# Minibinder substitutions against a YhcH/YjgK/YiaL family protein

A phenylalanine, flanked by lysines and a loop rich in amide side chains, marked the binding site on this YhcH/YjgK/YiaL family protein from Odoribacter. The binder was a helical miniprotein of 67 residues.

Target sequence: MIIGSLTQTKRFEILHPDFKKVFEYVRSGNWQQVTAGKIILEEDKIWVNVDEVTGKSREAAKLEAHNRFIDIQIPLLQEETFGWEERGRLAMEEEEGYQVQNDILFYQERPALYFTLPVGDFVIFFPEDAHAPCIGNGKMKKMVVKVKL

Starting binder: GKLNLANSKDIAVELSFIRMKVKDPELKKRIEDLIDEIYAVGFGPKELVPEYNEKFNVLLAEAEKEQ

Modelled complex:
Amino acid sequence: MIIGSLTQTKRFEILHPDFKKVFEYVRSGNWQQVTAGKIILEEDKIWVNVDEVTGKSREAAKLEAHNRFIDIQIPLLQEETFGWEERGRLAMEEEEGYQVQNDILFYQERPALYFTLPVGDFVIFFPEDAHAPCIGNGKMKKMVVKVKL
Amino acid sequence: GKLNLANSKDIAVELSFIRMKVKDPELKKRIEDLIDEIYAVGFGPKELVPEYNEKFNVLLAEAEKEQ
Repeated sequence: MIIGSLTQTKRFEILHPDFKKVFEYVRSGNWQQVTAGKIILEEDKIWVNVDEVTGKSREAAKLEAHNRFIDIQIPLLQEETFGWEERGRLAMEEEEGYQVQNDILFYQERPALYFTLPVGDFVIFFPEDAHAPCIGNGKMKKMVVKVKL
Repeated sequence: GKLNLANSKDIAVELSFIRMKVKDPELKKRIEDLIDEIYAVGFGPKELVPEYNEKFNVLLAEAEKEQ
């Protein structure tokens, strides 16, 4: 898991061939004004979800993980709290629970830690990072960027 | 019982847990189809949440009958 500022991304851009162009794209848009929806940057490789959701309690937010895509999550209008857990500590049967079509697996266990990310910051979740997003009060707007491993 | 979830993603999460409990292949396929539909549309369209809740509650009731 990596937490950083959108103003200082160069150190992390070497972690994946597409990260430089992703961060440049994210900085170039007026995402706070963009209608919620899916924007494909590169078919089957890179896309952006602009989500408008109702924030959840810590108890209601479930851990999820991905096998084929990296998440870059970015609060747009308000801070967002995330739960995190090392995926290897979780007990769900991956063969039965993993949804190949949607690249997602959910877990019932509670996160080991919670952190709050302000507007202007990002978090990168790799496949080993189980995460419980969208914790907060009231309406939330955020980006979820998917980048193929 | 009947649930009224606020977000399309929340409905997909609950369907994902129900999918793990269901043994009937036809019912499991119907649950998977709704999950896949929600993901394909994306979570932005809030106007679809009432329809997804309605479909979810039908599948939940059928899953509860299976025990």

All structures and effects came from computation, and none was measured in an experiment.

Initially, binder V13, S16 and F17 on helix 1 lay against that phenylalanine, target F106, while binder K9 and D10 formed salt bridges with target E64 and K56. The loop before this helix touched target V53 and T54, and helix 2 met target Q101, N102 and I104. Each trial altered the baseline, meaning the best binder up to that point.

Trial 1. N7D was computed to be favorable and became the baseline. The aspartate kept the asparagine's contact with target V53 and its hydrogen bond to the T54 backbone, though it stopped packing against T54. Elsewhere, binder F43 gained a backbone hydrogen bond with target E52 and binder K9 reached target V53 and C134, while binder Y39 and K46 lost contacts. A negative charge may have suited the neighborhood of target K56.

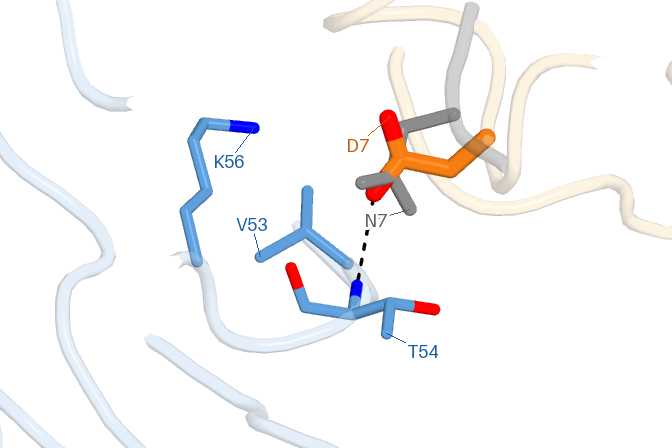
N7D beside target V53, T54 and K56, with the old side chain gray, the new one orange and target residues blue. These views use one predicted model apiece and draw its polar contacts as dashes; some don't hold up in repeat predictions, and the text doesn't count them.

Trial 2. With I35Q, computed binding went down sharply, and the binder could no longer be placed reliably. The isoleucine on helix 2 had only grazed target Q99 and N102, so its nonpolar bulk may have mattered more for supporting the binder's own helices.

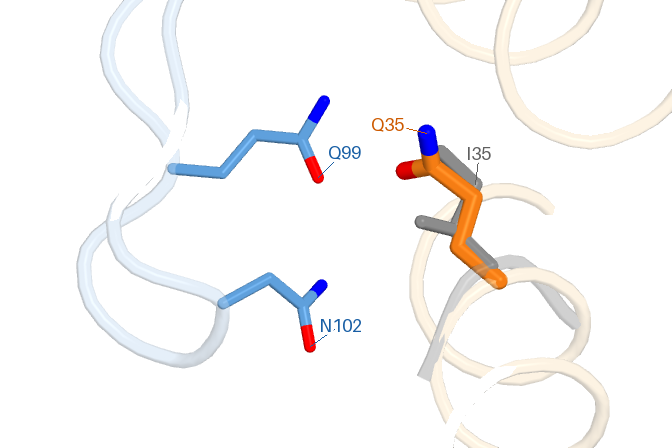
I35Q overlaid on the earlier pose, near target Q99 and N102.

Trial 3. D10A was predicted to be very harmful. Alanine removed the carboxylate that had paired with target K56, and no dependable binding mode remained. That salt bridge probably anchored helix 1.

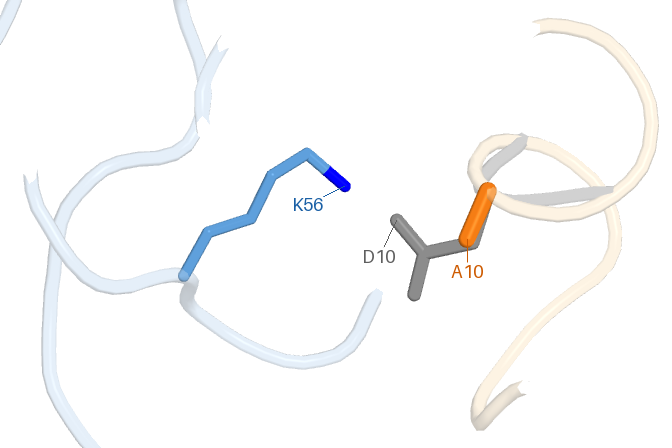
D10A overlaid on the earlier pose, near target K56.

Trial 4. I35L with K46L outperformed the baseline in silico, and both were carried forward. Leucine 35 brushed target Q99 and N102 as isoleucine had. Leucine 46, on helix 3, made no lasting contact but removed a positive charge near target K139, plausibly easing repulsion. Binder D7 gained a salt bridge with target K56, and binder Y39 regained target I104. Neither substitution was tested alone.

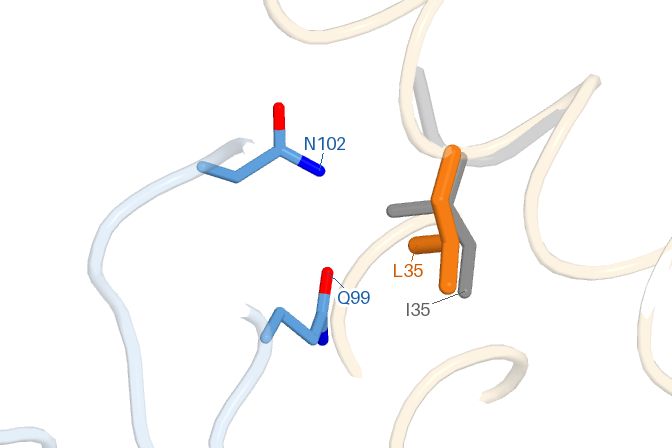
I35L beside target Q99 and N102.

Trial 5. F43Y was predicted to be harmless but brought no gain, so the baseline stayed. Either ring packed against target D51 from the loop after helix 2, although the tyrosine variant lacked the backbone hydrogen bond to target E52.

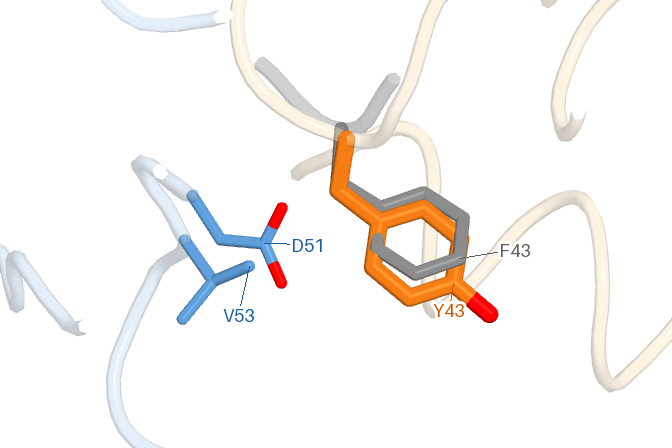
F43Y beside target D51 and V53.

Trial 6. Y39E with F43D was computed to be strongly unfavorable. Glutamate 39 still touched target N102 but gave up I104. Aspartate 43 lost the backbone bond to target E52 and put a negative charge beside D51, where a ring had rested. Lost aromatic surface and repulsion could both have contributed.

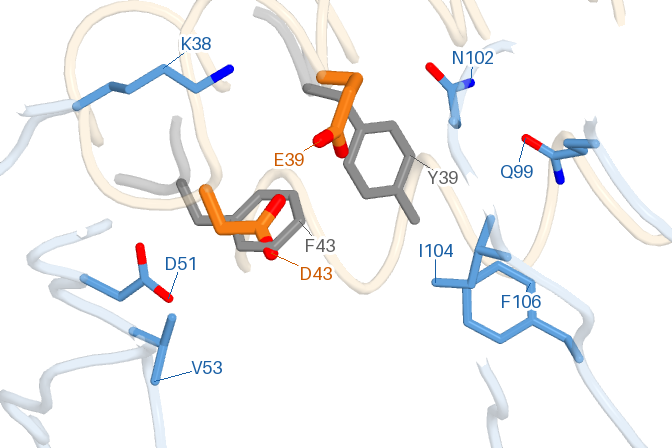
Y39E and F43D among target D51, V53, N102 and I104.

Trial 7. Computed binding fell steeply with R19M and L35M. Arginine 19 had packed against target Q99, which methionine hardly reached, and binder S16 lost its hydrogen bond to the same glutamine. Methionine 35 moved into closer contact with target Q99, but the pair as a whole seemed to disturb this part of the interface.

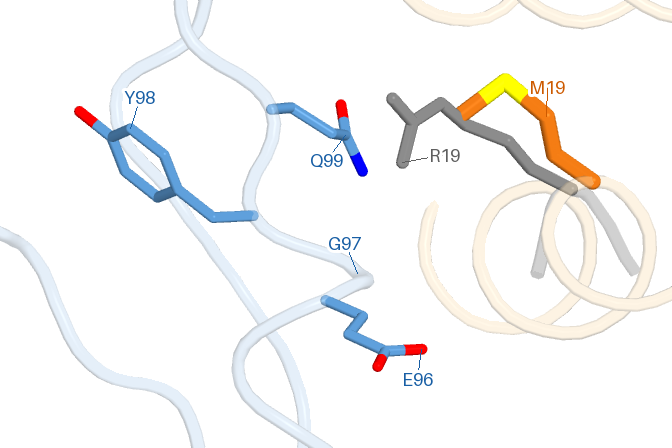
R19M beside target E96, G97, Y98 and Q99.

Trial 8. D7Y with F17L underperformed by a wide margin in silico. Tyrosine 7 spread over target E52, V53 and T54 but sacrificed the T54 hydrogen bond and the K56 salt bridge. Phenylalanine 17 had spanned target K62, F106, Y107 and Q108, whereas leucine reached only K62. Binder K9 also lost target E64. Either substitution could have accounted for the drop.

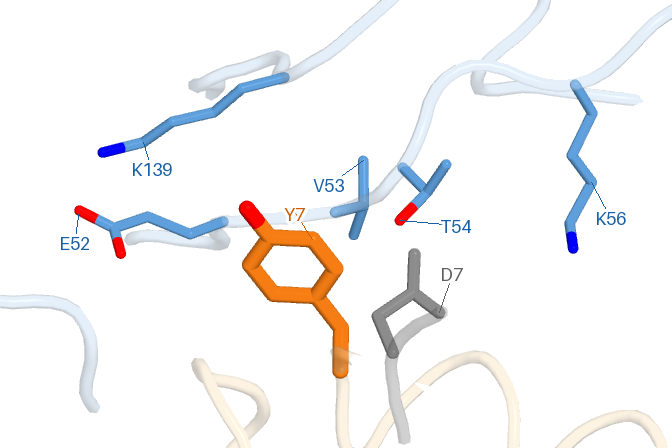
D7Y beside target E52, V53, T54 and K56.

Trial 9. K9E with D10K was predicted to be severely harmful, leaving no credible pose. Binder K9 and D10 had paired with target E64 and K56, respectively. Reversing both charges would have set like against like at each spot, a probable cause.

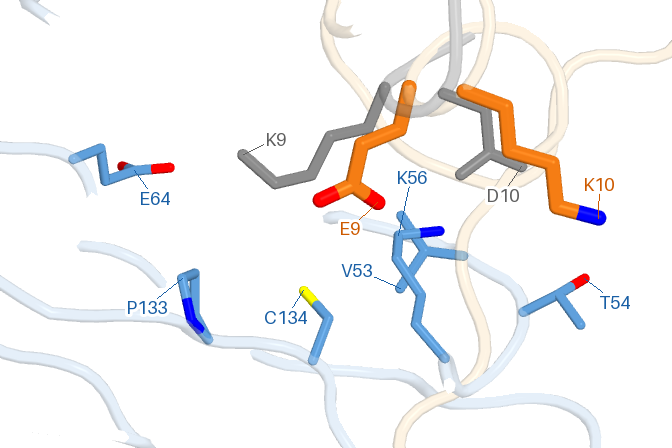
K9E and D10K overlaid on the earlier pose, near target K56, E64 and C134.

Trial 10. D36N sent computed binding far down. The asparagine on helix 2 preserved the aspartate's packing on target Q101 and hydrogen bond to N102, and even added a bond to Q101. The distant salt bridge between binder D7 and target K56 disappeared, but the local contacts did not explain the loss.

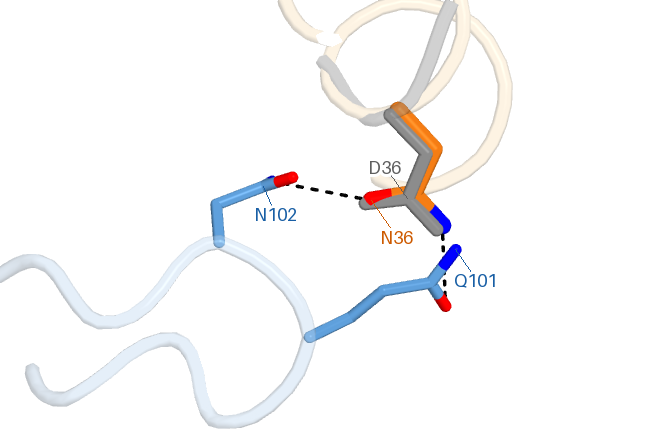
D36N beside target Q101 and N102.

Trial 11. D7T with R19E was computed to be highly unfavorable. Threonine 7 packed on target V53 and T54 without the aspartate's hydrogen bond or salt bridge. Glutamate 19 left target Q99 and found no regular partner. Both ends of helix 1 thus lost contacts, and their shares could not be separated.

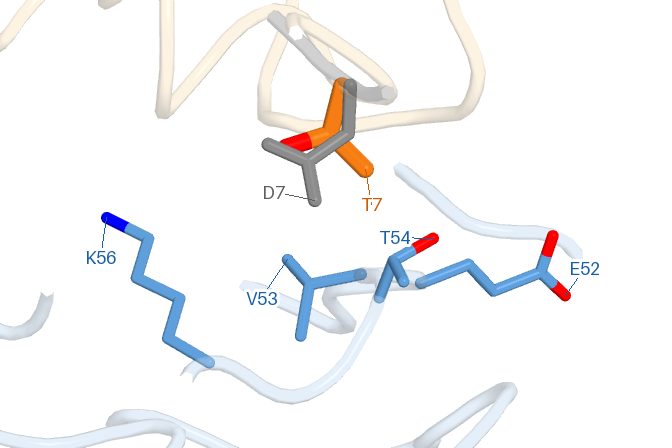
D7T beside target E52, V53, T54 and K56.

Trial 12. K9Q left computed binding about level and was not kept. Glutamine traded the lysine's salt bridge with target E64 and contact with C134 for a hydrogen bond to K56, which in turn lost its pairing with binder D7. A positive charge at binder position 9 therefore appeared dispensable.

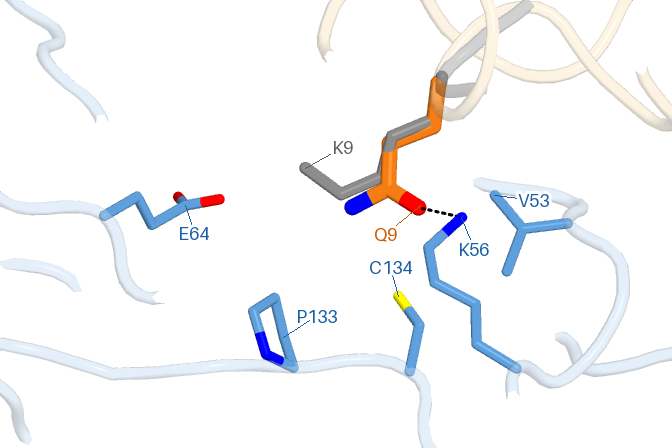
K9Q among target V53, K56, E64 and C134.

Trial 13. Y39H with F43K underperformed badly in silico, with no trustworthy placement on the target. The original rings had covered target N102, I104 and D51. Lysine could in principle have paired with target D51, yet this second polar pair fared poorly too, suggesting that at least one of the original rings was needed.

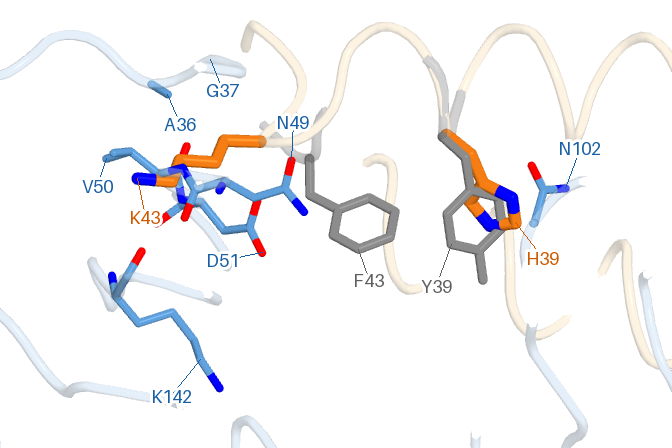
Y39H and F43K overlaid on the earlier pose, near target V50, D51 and N102.

Trial 14. For D7S with E47D, computed binding went down. Serine 7 only skimmed target T54, giving up the aspartate's V53 contact, backbone hydrogen bond and K56 salt bridge. Binder position 47 had no persistent target contact in either form, making position 7 the likelier cause.

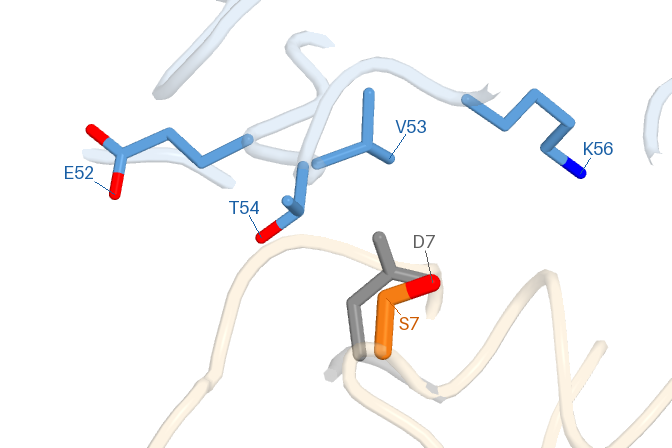
D7S beside target E52, V53, T54 and K56.

Trial 15. A6W was computed to be neutral, and the alanine was retained. Both side chains rested on target T54, and the much larger tryptophan found no further partner, as might be expected at an open edge of the interface.

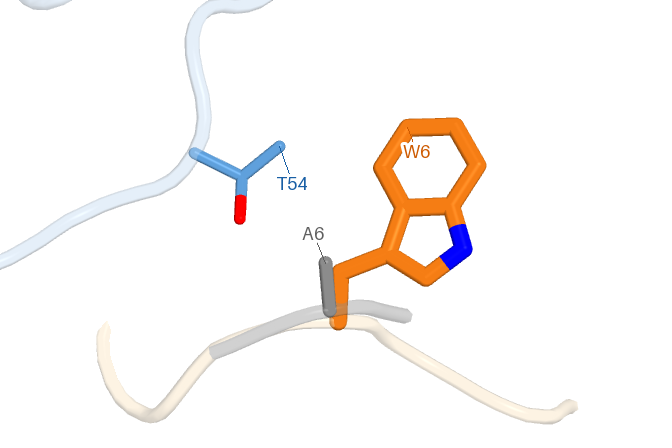
A6W beside target T54.

Trial 16. K9Y with D36N was predicted to be helpful, and the pair entered the baseline. Tyrosine 9 replaced the salt bridge to target E64 with a hydrogen bond and packed against K56 instead of C134. Asparagine 36 matched the aspartate's contacts with target Q101 and N102. Since D36N alone had done much worse on the same baseline, the tyrosine probably drove the gain, although it was never tried by itself.

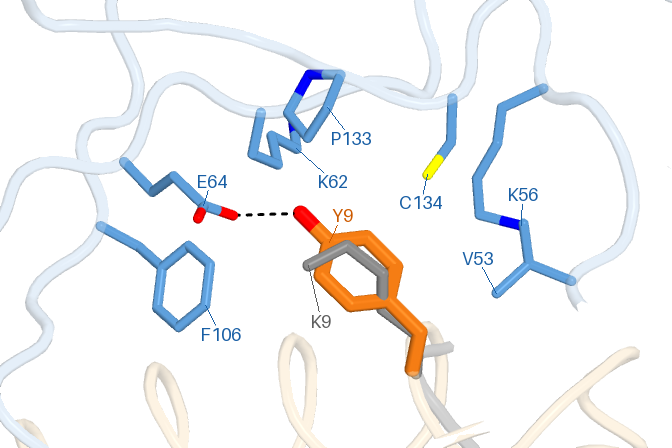
K9Y among target K56, K62, E64 and F106.

Trial 17. L3K with N4H made no appreciable difference in silico and was set aside. These positions in the binder's opening loop had no sustained contact with the target before or after.

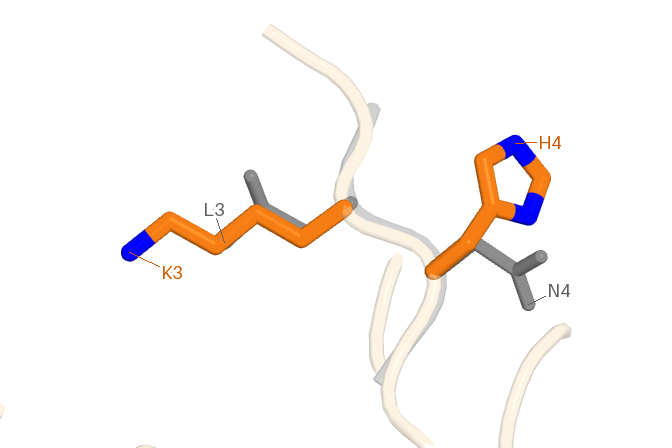
L3K and N4H, with no target residue close enough to be drawn.

Trial 18. L35H was computed to be unfavorable. Histidine packed against and hydrogen-bonded to target Q99 and N102, which leucine had only brushed, while binder R19 lost its bond to the target G97 backbone. The added contacts did not account for the decline; as with glutamine, a polar group here may have supported the binder's fold less well.

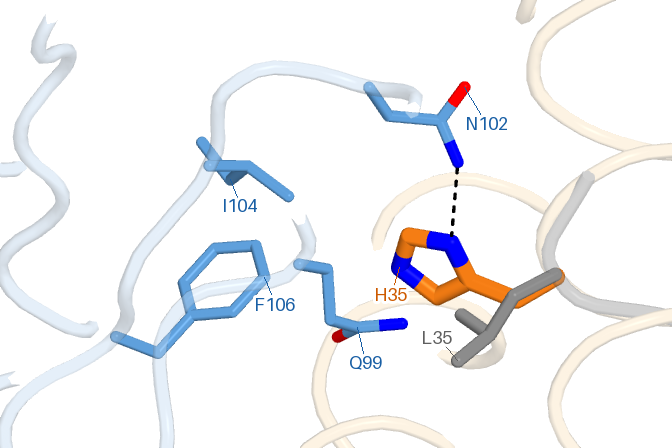
L35H beside target Q99, N102, I104 and F106.

The best design was that of trial 16, carrying N7D, K9Y, I35L, D36N and K46L. Its predicted binding was far better than that of the start, and its interface was modelled with confidence.

Final binder: GKLNLADSYDIAVELSFIRMKVKDPELKKRIEDLLNEIYAVGFGPLELVPEYNEKFNVLLAEAEKEQ

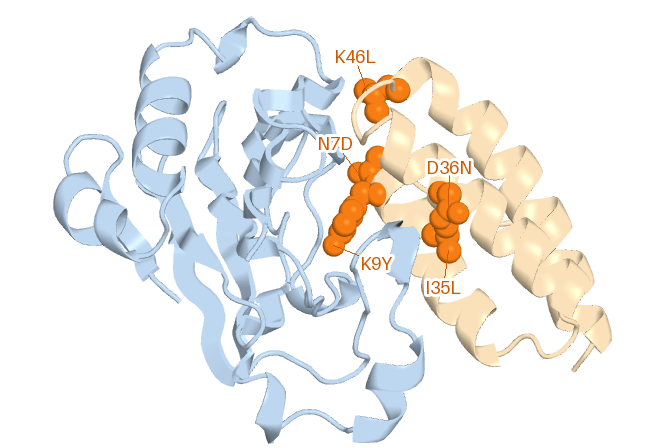
The final complex, with the target pale blue, the binder pale orange and side chains that differ from the start as orange spheres.

Overall, the predictions favored a first helix that covered target F106 and K62 with binder V13 and the large ring of F17, while S16 and R19 hydrogen-bonded to target Q99 and the G97 backbone. Around target K56 and E64, they favored aspartate at binder position 10 for the salt bridge, aspartate at 7 to hold the target T54 backbone, and a tyrosine at 9 able both to pack and to hydrogen-bond.

Further along the binder, they favored aromatic residues at 39 and 43 against target I104 and D51, a branched nonpolar residue at 35, and an uncharged one at 46, though several of these preferences rested on paired substitutions. Binder position 36 bonded to target N102 as either aspartate or asparagine, but the latter did well only alongside Y9. Positions 3, 4 and 6 tolerated the changes tried. The predictions argued against removing the charge at 10, making 35 polar, placing like charges face to face, and trading the interface rings for smaller or charged side chains.